# Antibody Fv variants against a DUF2524 domain-containing protein

Target, a DUF2524 domain-containing protein from Bacillota: MSCSSLKNRFEEMKNDGNLNFNDAITLYNDLQGSLDAHRMELVDLQAANETARAEHLEQHIQDGERMLAEIHKMTLS

Starting Fv: VH: EVQLVESGGGLVQPGGSLRLSCEASEITLSSYNMNWVRQAPGKGLEWVSIITRRGGTRYADSVKGRFTISRDNSKNTMYLQMNSLRAEDTAVYYCARNSTLSAFDFWGQGTLVTVSS VL: QSVLTQPPSVSAAPGQKVTISCSGSSSKLLFARISWYQQLPGTAPKLLIYDNSKRASGIPDRFSGSKSGTSATLGITGLQTGDEADYYCGTWDTSSASMVFGGGTKLTVL

Folding the sequences together gives this model.
Amino acid sequence: MSCSSLKNRFEEMKNDGNLNFNDAITLYNDLQGSLDAHRMELVDLQAANETARAEHLEQHIQDGERMLAEIHKMTLS
Amino acid sequence: EVQLVESGGGLVQPGGSLRLSCEASEITLSSYNMNWVRQAPGKGLEWVSIITRRGGTRYADSVKGRFTISRDNSKNTMYLQMNSLRAEDTAVYYCARNSTLSAFDFWGQGTLVTVSS
Amino acid sequence: QSVLTQPPSVSAAPGQKVTISCSGSSSKLLFARISWYQQLPGTAPKLLIYDNSKRASGIPDRFSGSKSGTSATLGITGLQTGDEADYYCGTWDTSSASMVFGGGTKLTVL
């Protein structure tokens, strides 16, 4: 599941007036799985000293973490 | 069953060098991110270095420039070359395998390095 | 010094329950995957829990893990004298590109 696909699902969920709890949980879990994969790739980039790519990926990870925090506030807090 | 066996520890004077080995059985080391973790006597665990499946490496700040992690795939063995050793490097050194990014599921039994005059 | 804070020691009687905390001040820990290790005297660490709450292979269910916010907890029920050990939490810190461990907790079974 790509980062951009998950971001689109997140924006659609945010803009939907009828929050579906199961869809939010599913999106949360899918987003966590995508972040896990990105964090492993970040280690590879850092270990290869690919600094520009590592910084770019780190920003995507931070964006994903913000989305998780928002979903958490909407459903789990 | 998976086994990791460290060797190469011993007594060495400050400024000296040692090479540690970690030999694996029942797994192919190059399929995993592999780590060195050390533990000074009576102290906690301290991560030292990682070699990734792709061969990239990272080091704790305390050992950068002095320690080199490497892997020989034909011998299914990981190494830690330790140069310019200091008293604070005295520890049991473990090799450990990542199962996930944040978890080490197999550890060797450790090899003791003592740095003393 | 550790990014992850653990109590230096805990104790409980055989058969009782004990919890060991692992906490940090960084908001990055909200989404961290926490692992827990048991180190019996004179032995290597052994993985108990990974991904906050999943038991490693062969670990009995009296060991459990949970995480709330930036605080993680290891629970041990039905304490046995063989559970006397040091316990460590750990996580990969993406900002330092390194594994970090808590300072360890010595469990005494009285």

All structures and outcomes here came from computation, and none was confirmed by experiment. Residues are numbered sequentially along each chain, not by an antibody scheme. Binder residues carry VH or VL, and the rest belong to the target.

The site was a helical surface mixing charged and nonpolar side chains. In the starting model, VH Arg54 formed a salt bridge with Asp44, and VH Thr57 and VH Arg58 met Ala47. VH Leu101 lay across Arg39, Met40 and Val43. From CDR-L1, VL Arg33 paired with Asp36, while VL Phe31 rested on Glu65, Leu68 and Ala69. CDR-L3 placed VL Trp92 on Val43, VL Thr94 by Arg39, Leu42 and Gln46, and VL Ala97 on Gln46.

Each variant was built from and compared with the working design, the best one up to that point, beginning with the starting Fv.

## VL Phe31Leu

Once VL Phe31Leu was introduced, the predicted interaction with the target stayed about the same. The CDR-L1 phenylalanine had covered Glu65, Leu68 and Ala69. In a shifted pose, the leucine lay against Gln62 and Glu65 and made a backbone hydrogen bond to Arg39.

VL Arg33 picked up Arg39 and a salt bridge to Glu65, and VL Trp92 gained a hydrogen bond to Gln46, but VH Leu101 left Arg39 and Val43. These gains and losses may have cancelled. The mutation was not kept.

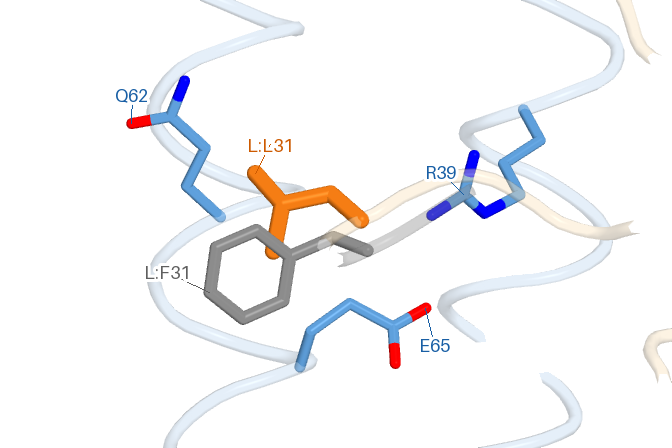
VL Phe31Leu with target Arg39, Gln62 and Glu65, the old binder laid onto the new pose; in close-ups the old side chain is gray, the new one orange and target residues blue. In every panel, a dashed line is a polar contact in that particular model; a bond that most other predictions lack is treated as absent in the text.

## VL Ala97His

VL Ala97His probably left the binder holding the target far less tightly, according to the prediction. The small CDR-L3 alanine had sat directly against Gln46, and with histidine the Fv could not be placed reliably. A bulky, polar ring may not have fitted where a methyl group did. Alanine stayed.

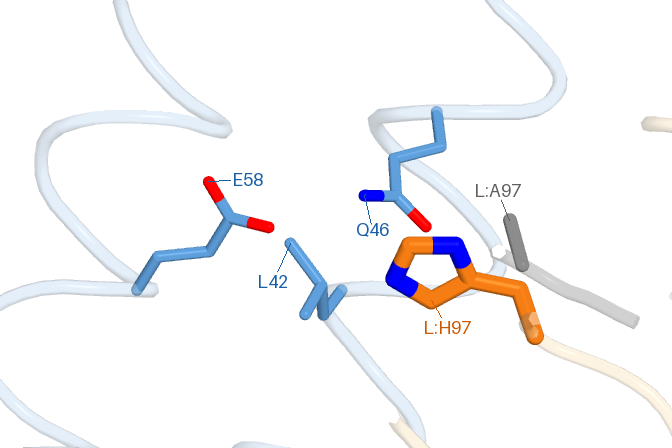
VL Ala97His with target Leu42, Gln46 and Glu58.

## VL Thr94Pro

With VL Thr94Pro, predicted affinity was much lower than in the working design. This CDR-L3 threonine had touched Arg39 and Leu42 and made a backbone hydrogen bond to Gln46. The variant gave no dependable complex. Proline lacks a backbone NH and restricts loop shape, and either feature could have disturbed the bond to Gln46. The mutation was dropped.

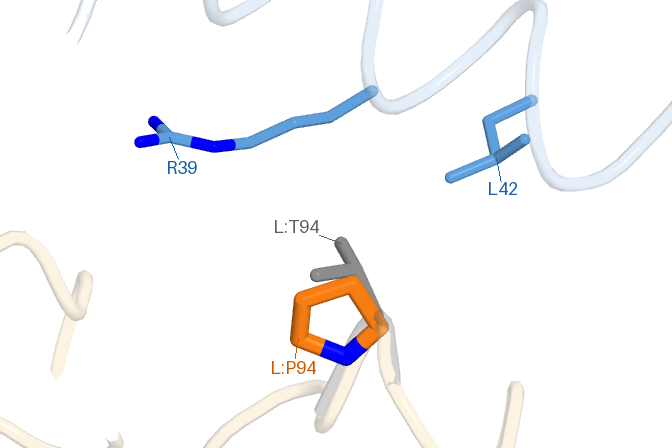
VL Thr94Pro with target Arg39 and Leu42.

## VL Arg33Leu

Set against the working design, the VL Arg33Leu variant was predicted to bind far worse. The CDR-L1 arginine had formed a salt bridge with Asp36, which the branched hydrocarbon of leucine could not replace. No trustworthy pose emerged, suggesting that the starting arrangement leaned on this charge pair. The working design was unchanged.

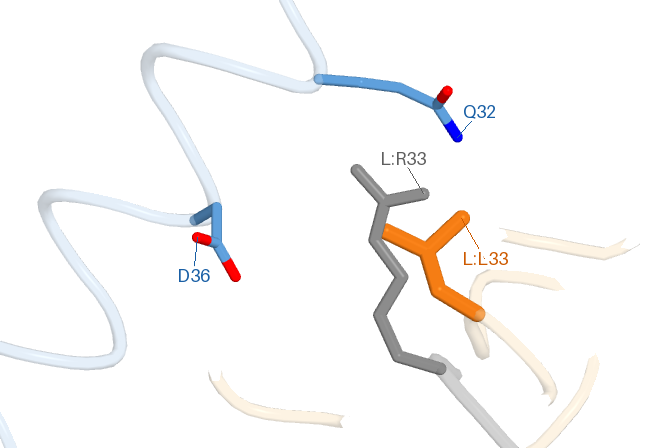
VL Arg33Leu with target Gln32 and Asp36.

## VL Lys28Glu/Phe31Asn

When VL Lys28Glu/Phe31Asn was introduced, the modelled interaction weakened. Within CDR-L1, VL Lys28 had held no stable contact, whereas VL Phe31 had covered Glu65, Leu68 and Ala69. The variant's position on the target was uncertain.

Asparagine offered less nonpolar surface than phenylalanine or the tolerated leucine, and glutamate brought negative charge toward an acid-rich surface. Either could have been responsible, and neither was retained.

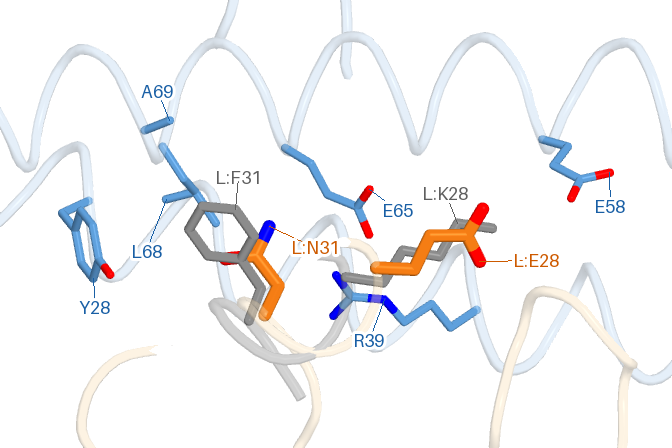
VL Lys28Glu/Phe31Asn laid onto the earlier design's pose, with target Tyr28, Arg39, Glu58, Glu65, Leu68 and Ala69.

## VH Arg54Pro/Gly56Pro

VH Arg54Pro/Gly56Pro was expected to leave the binder much more loosely bound. In CDR-H2, VH Arg54 had lain against Asp44 and formed a salt bridge with it, while VH Gly56 only grazed Ala47. The variant found no convincing placement. Losing the charge pair and stiffening a glycine-containing turn were both plausible causes, which this variant could not separate. Both mutations were discarded.

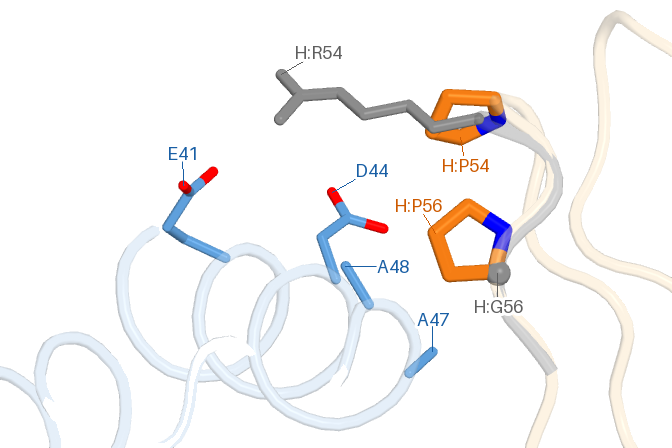
VH Arg54Pro/Gly56Pro laid onto the earlier design's pose, with target Glu41, Asp44, Ala47 and Ala48.

## VH Gly56Leu/VL Arg33Tyr

For VH Gly56Leu/VL Arg33Tyr, computed affinity was lowered relative to the working design. Leucine added bulk where glycine had brushed Ala47, and tyrosine removed the positive charge that had paired with Asp36. The complex was too uncertain to assign new contacts. The lost salt bridge may have mattered again, though the CDR-H2 mutation could also have contributed. The pair was not kept.

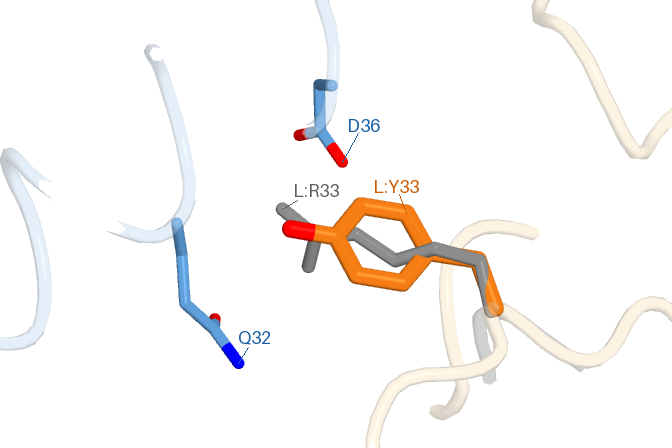
VL Arg33Tyr, from the double variant laid onto the earlier design's pose, with target Gln32 and Asp36.

## VL Arg33Glu

Compared with the working design, the VL Arg33Glu variant showed far inferior predicted binding. It put an acid in place of the arginine that had paired with Asp36, and no reliable pose remained. Repulsion was possible, but neutral leucine had also fared very poorly, so loss of the salt bridge was the simpler shared explanation. Arginine stayed in the working design.

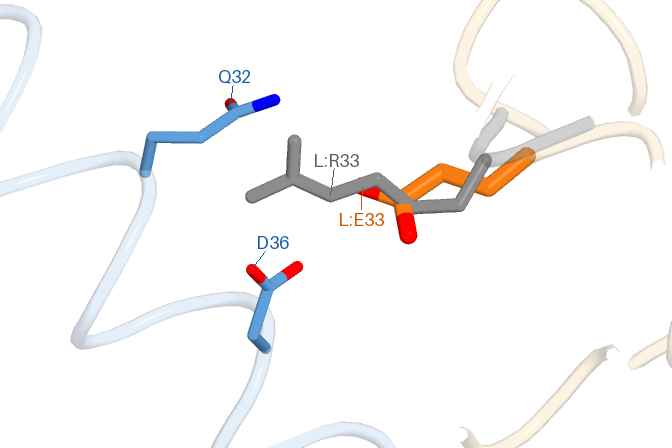
VL Arg33Glu with target Gln32 and Asp36.

## VH Asn33Ser/Asn98Phe

Once VH Asn33Ser/Asn98Phe was introduced, the predicted interaction strengthened. Neither asparagine had been in steady contact with the target. The new CDR-H3 phenylalanine settled against Met40, whose flexible, sulfur-containing side chain is a good partner for an aromatic ring. The CDR-H1 serine lightly touched Met40 and Asp44.

The pose also shifted. Salt bridges formed from VH Arg53 to Asp44 and from VL Lys28 to Glu58, and VL Phe31 gained a backbone hydrogen bond to Arg39. Meanwhile VH Leu101 left Val43, and VL Phe31 left Leu68 and Ala69. Covering Met40 and adding charge pairs may have outweighed these losses, although neither mutation could be credited alone. This variant became the working design.

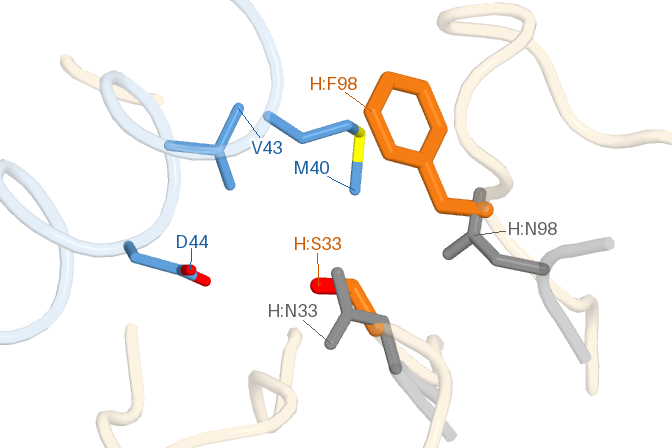
VH Asn33Ser/Asn98Phe with target Met40, Val43 and Asp44.

## VH Arg58Tyr/VL Arg33Tyr

VH Arg58Tyr/VL Arg33Tyr probably loosened binding, as modelled. VH Arg58 in CDR-H2 had rested on Ala47. In the working design, VL Arg33 had hydrogen-bonded to Gln32, formed a salt bridge with Glu65 and lain against Arg39 despite their like charges.

The variant adopted a different pose. VH Tyr58 hydrogen-bonded to Asn20 and touched Phe21. VL Tyr33 lay against Asn29 and Gln32, with hydrogen bonds to Asp36 and to the backbone of Gln32 and Gly33. These new contacts apparently did not make up for the arrangement they replaced, and the pair was dropped.

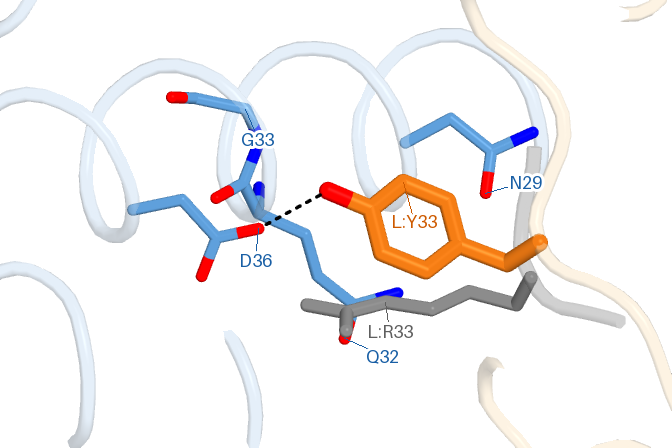
VL Arg33Tyr with target Asn29, Gln32, Gly33 and Asp36, the old binder laid onto the new pose.

## VL Trp92Tyr/Thr94Arg

With VL Trp92Tyr/Thr94Arg, predicted affinity fell steeply. VL Trp92 had covered Val43 and hydrogen-bonded to Gln46. VL Thr94 had made a backbone hydrogen bond to Gln46, and had both touched and hydrogen-bonded to Glu58.

The variant could not be positioned with any certainty. Arginine might seem a natural partner for Glu58, but its length may have been awkward at such close range, and tyrosine may not have reproduced the indole's fit. Neither mutation was carried forward.

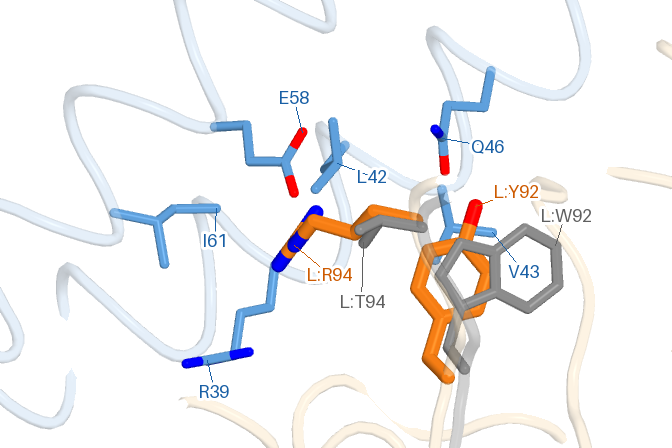
VL Trp92Tyr/Thr94Arg laid onto the earlier design's pose, with target Arg39, Leu42, Val43, Gln46, Glu58 and Ile61.

## VL Asp51Tyr/Trp92Ile

Against the working design, the VL Asp51Tyr/Trp92Ile variant was computed to bind far worse. VL Asp51 in CDR-L2 had sat close to the like-charged Asp36, so a neutral residue could have relieved repulsion. Isoleucine, however, had neither the broad ring that VL Trp92 laid on Val43 nor a side-chain donor for Gln46.

No credible pose resulted. Both variants lacking the tryptophan fared very poorly, which suggested that it mattered, although each carried a second mutation. The working design stood.

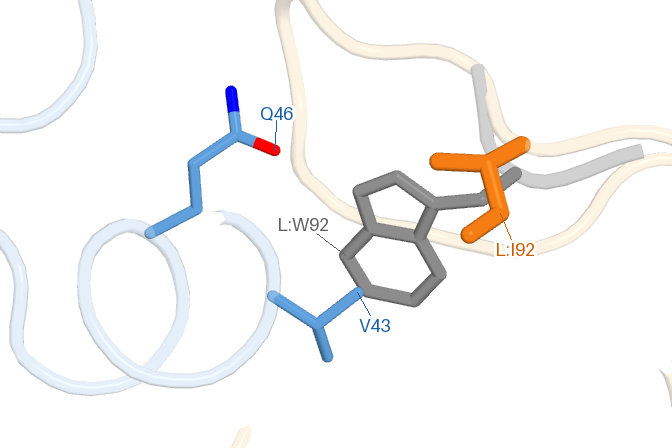
VL Trp92Ile, from the double variant laid onto the earlier design's pose, with target Val43 and Gln46.

## VH Ser33Glu

After VH Ser33Glu was introduced, the modelled interaction weakened. Serine had only skimmed Met40 and Asp44, whereas glutamate pressed against Met40 in a shifted pose. VH Thr52 gained contact with Val43 and a hydrogen bond to Asp44, and VH Gly56 made a backbone hydrogen bond to Asp44.

In exchange, the salt bridges from VH Arg53 to Asp44 and from VH Arg54 to Glu41 were lost, and VH Arg58 left Ala47. A longer, negative side chain near this acidic patch may have displaced the CDR-H2 arginines. Serine was retained.

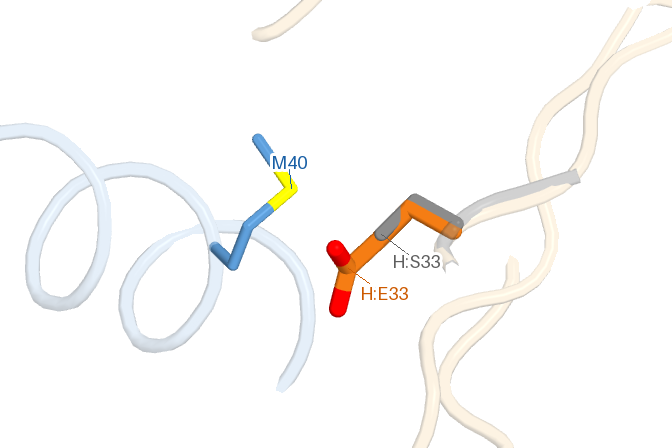
VH Ser33Glu with target Met40, the old binder laid onto the new pose.

## VL Met99Tyr

VL Met99Tyr probably left the binder holding the target more tightly, going by the prediction. Neither residue at this CDR-L3 position made lasting contact with the target, so the contacts did not explain the gain. Tyrosine might have supported the loop or the pairing of VH with VL. It was added to the working design.

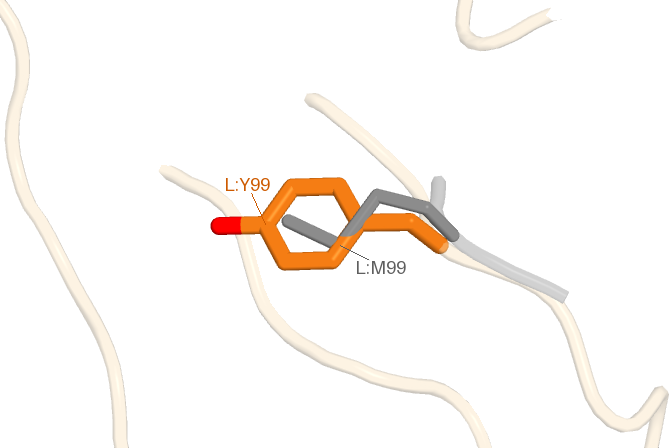
VL Met99Tyr, with no target residue close enough to be drawn.

## VL Leu30Glu/Arg33Ala

With VL Leu30Glu/Arg33Ala, predicted affinity rose above that of the working design. VL position 30 stayed clear of the target before and after. VL Arg33 had hydrogen-bonded to Gln32 and formed salt bridges with Asp36 and Glu65, but had also pressed against the positive Arg39. Alanine kept only the contact with Arg39.

Relief of crowding and repulsion may have repaid the lost bonds. Leucine and glutamate had been tried at VL position 33 only in the starting design, which may have depended more on the Asp36 pairing, and the tyrosine tried later was much bulkier than alanine. The share due to VL Glu30 remained unknown. Both mutations joined the working design.

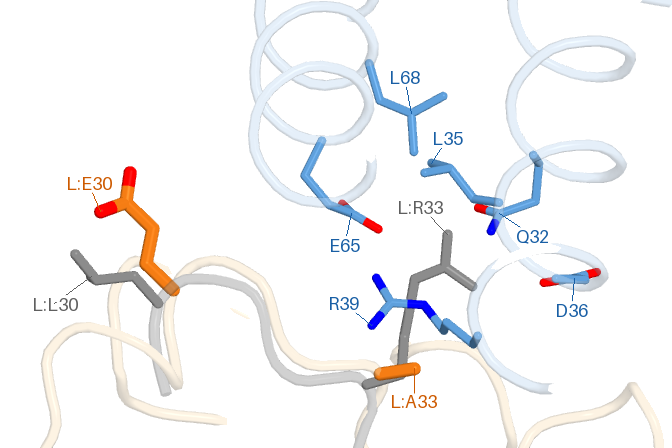
VL Leu30Glu/Arg33Ala with target Gln32, Leu35, Asp36, Arg39, Glu65 and Leu68.

## VH Ser99Trp/VL Ala32Trp

Set beside the working design, the VH Ser99Trp/VL Ala32Trp variant had far inferior predicted binding. VH Ser99 in CDR-H3 had grazed Met40, and its replacement found no stable contact. VL Ala32 in CDR-L1 had just reached Arg39, while the tryptophan there spread over Arg39, Leu42 and Val43.

VL Phe31 gained Ile61 but lost Arg66, and VL Ala33 lost Arg39. The large rings may have disturbed loops that already fitted closely, though the contacts did not show which was at fault. Neither was kept.

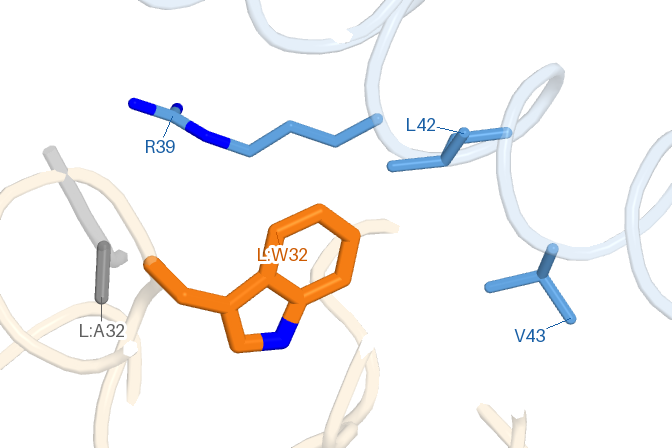
VL Ala32Trp with target Arg39, Leu42 and Val43.

## The best design

The overall best design carried VH Asn33Ser/Asn98Phe and VL Leu30Glu/Arg33Ala/Met99Tyr. It was predicted to bind far better than the starting Fv, and its interface was modelled with confidence.

Final Fv: VH: EVQLVESGGGLVQPGGSLRLSCEASEITLSSYSMNWVRQAPGKGLEWVSIITRRGGTRYADSVKGRFTISRDNSKNTMYLQMNSLRAEDTAVYYCARFSTLSAFDFWGQGTLVTVSS VL: QSVLTQPPSVSAAPGQKVTISCSGSSSKLEFAAISWYQQLPGTAPKLLIYDNSKRASGIPDRFSGSKSGTSATLGITGLQTGDEADYYCGTWDTSSASYVFGGGTKLTVL

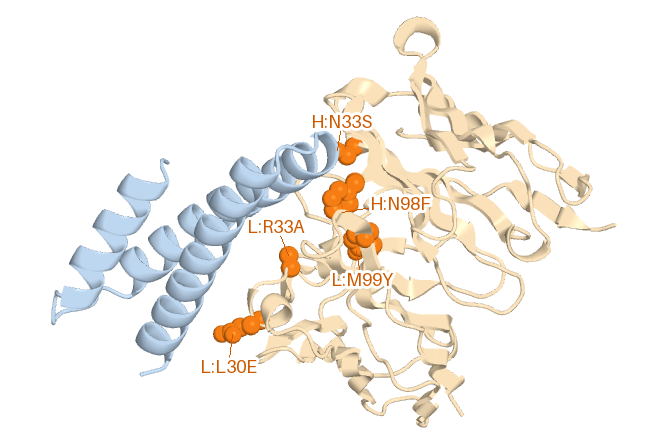
The whole final complex, with the target pale blue, the binder pale orange and side chains that differ from the start shown as orange spheres.

## What the target wants from a binder

The predictions favored positive side chains facing the target's acids, with VH Arg53 and VH Arg54 at Asp44 and VL Lys28 at Glu58. They favored nonpolar cover for the middle of the site, with VH Phe98 and VH Thr100 on Met40 and VL Trp92 on Val43. Gln46 was held by hydrogen bonds from VL Trp92 and VL Thr94, with the small VL Ala97 alongside. VL Phe31 spanned Gln62, Glu65 and Arg66, and leucine did about as well at that position in the starting design.

Beside Arg39, the preferred residue depended on context. The starting design seemed to need VL Arg33, while the later one did better with alanine, accompanied by VL Glu30. Away from the target, tyrosine was favored at VL position 99.

The predictions argued against proline at the tested CDR-H2 and CDR-L3 positions, an acid at VH position 33 and histidine at VL position 97. They also disfavored the paired mutations that replaced VL Trp92 or put tryptophans at VH position 99 and VL position 32.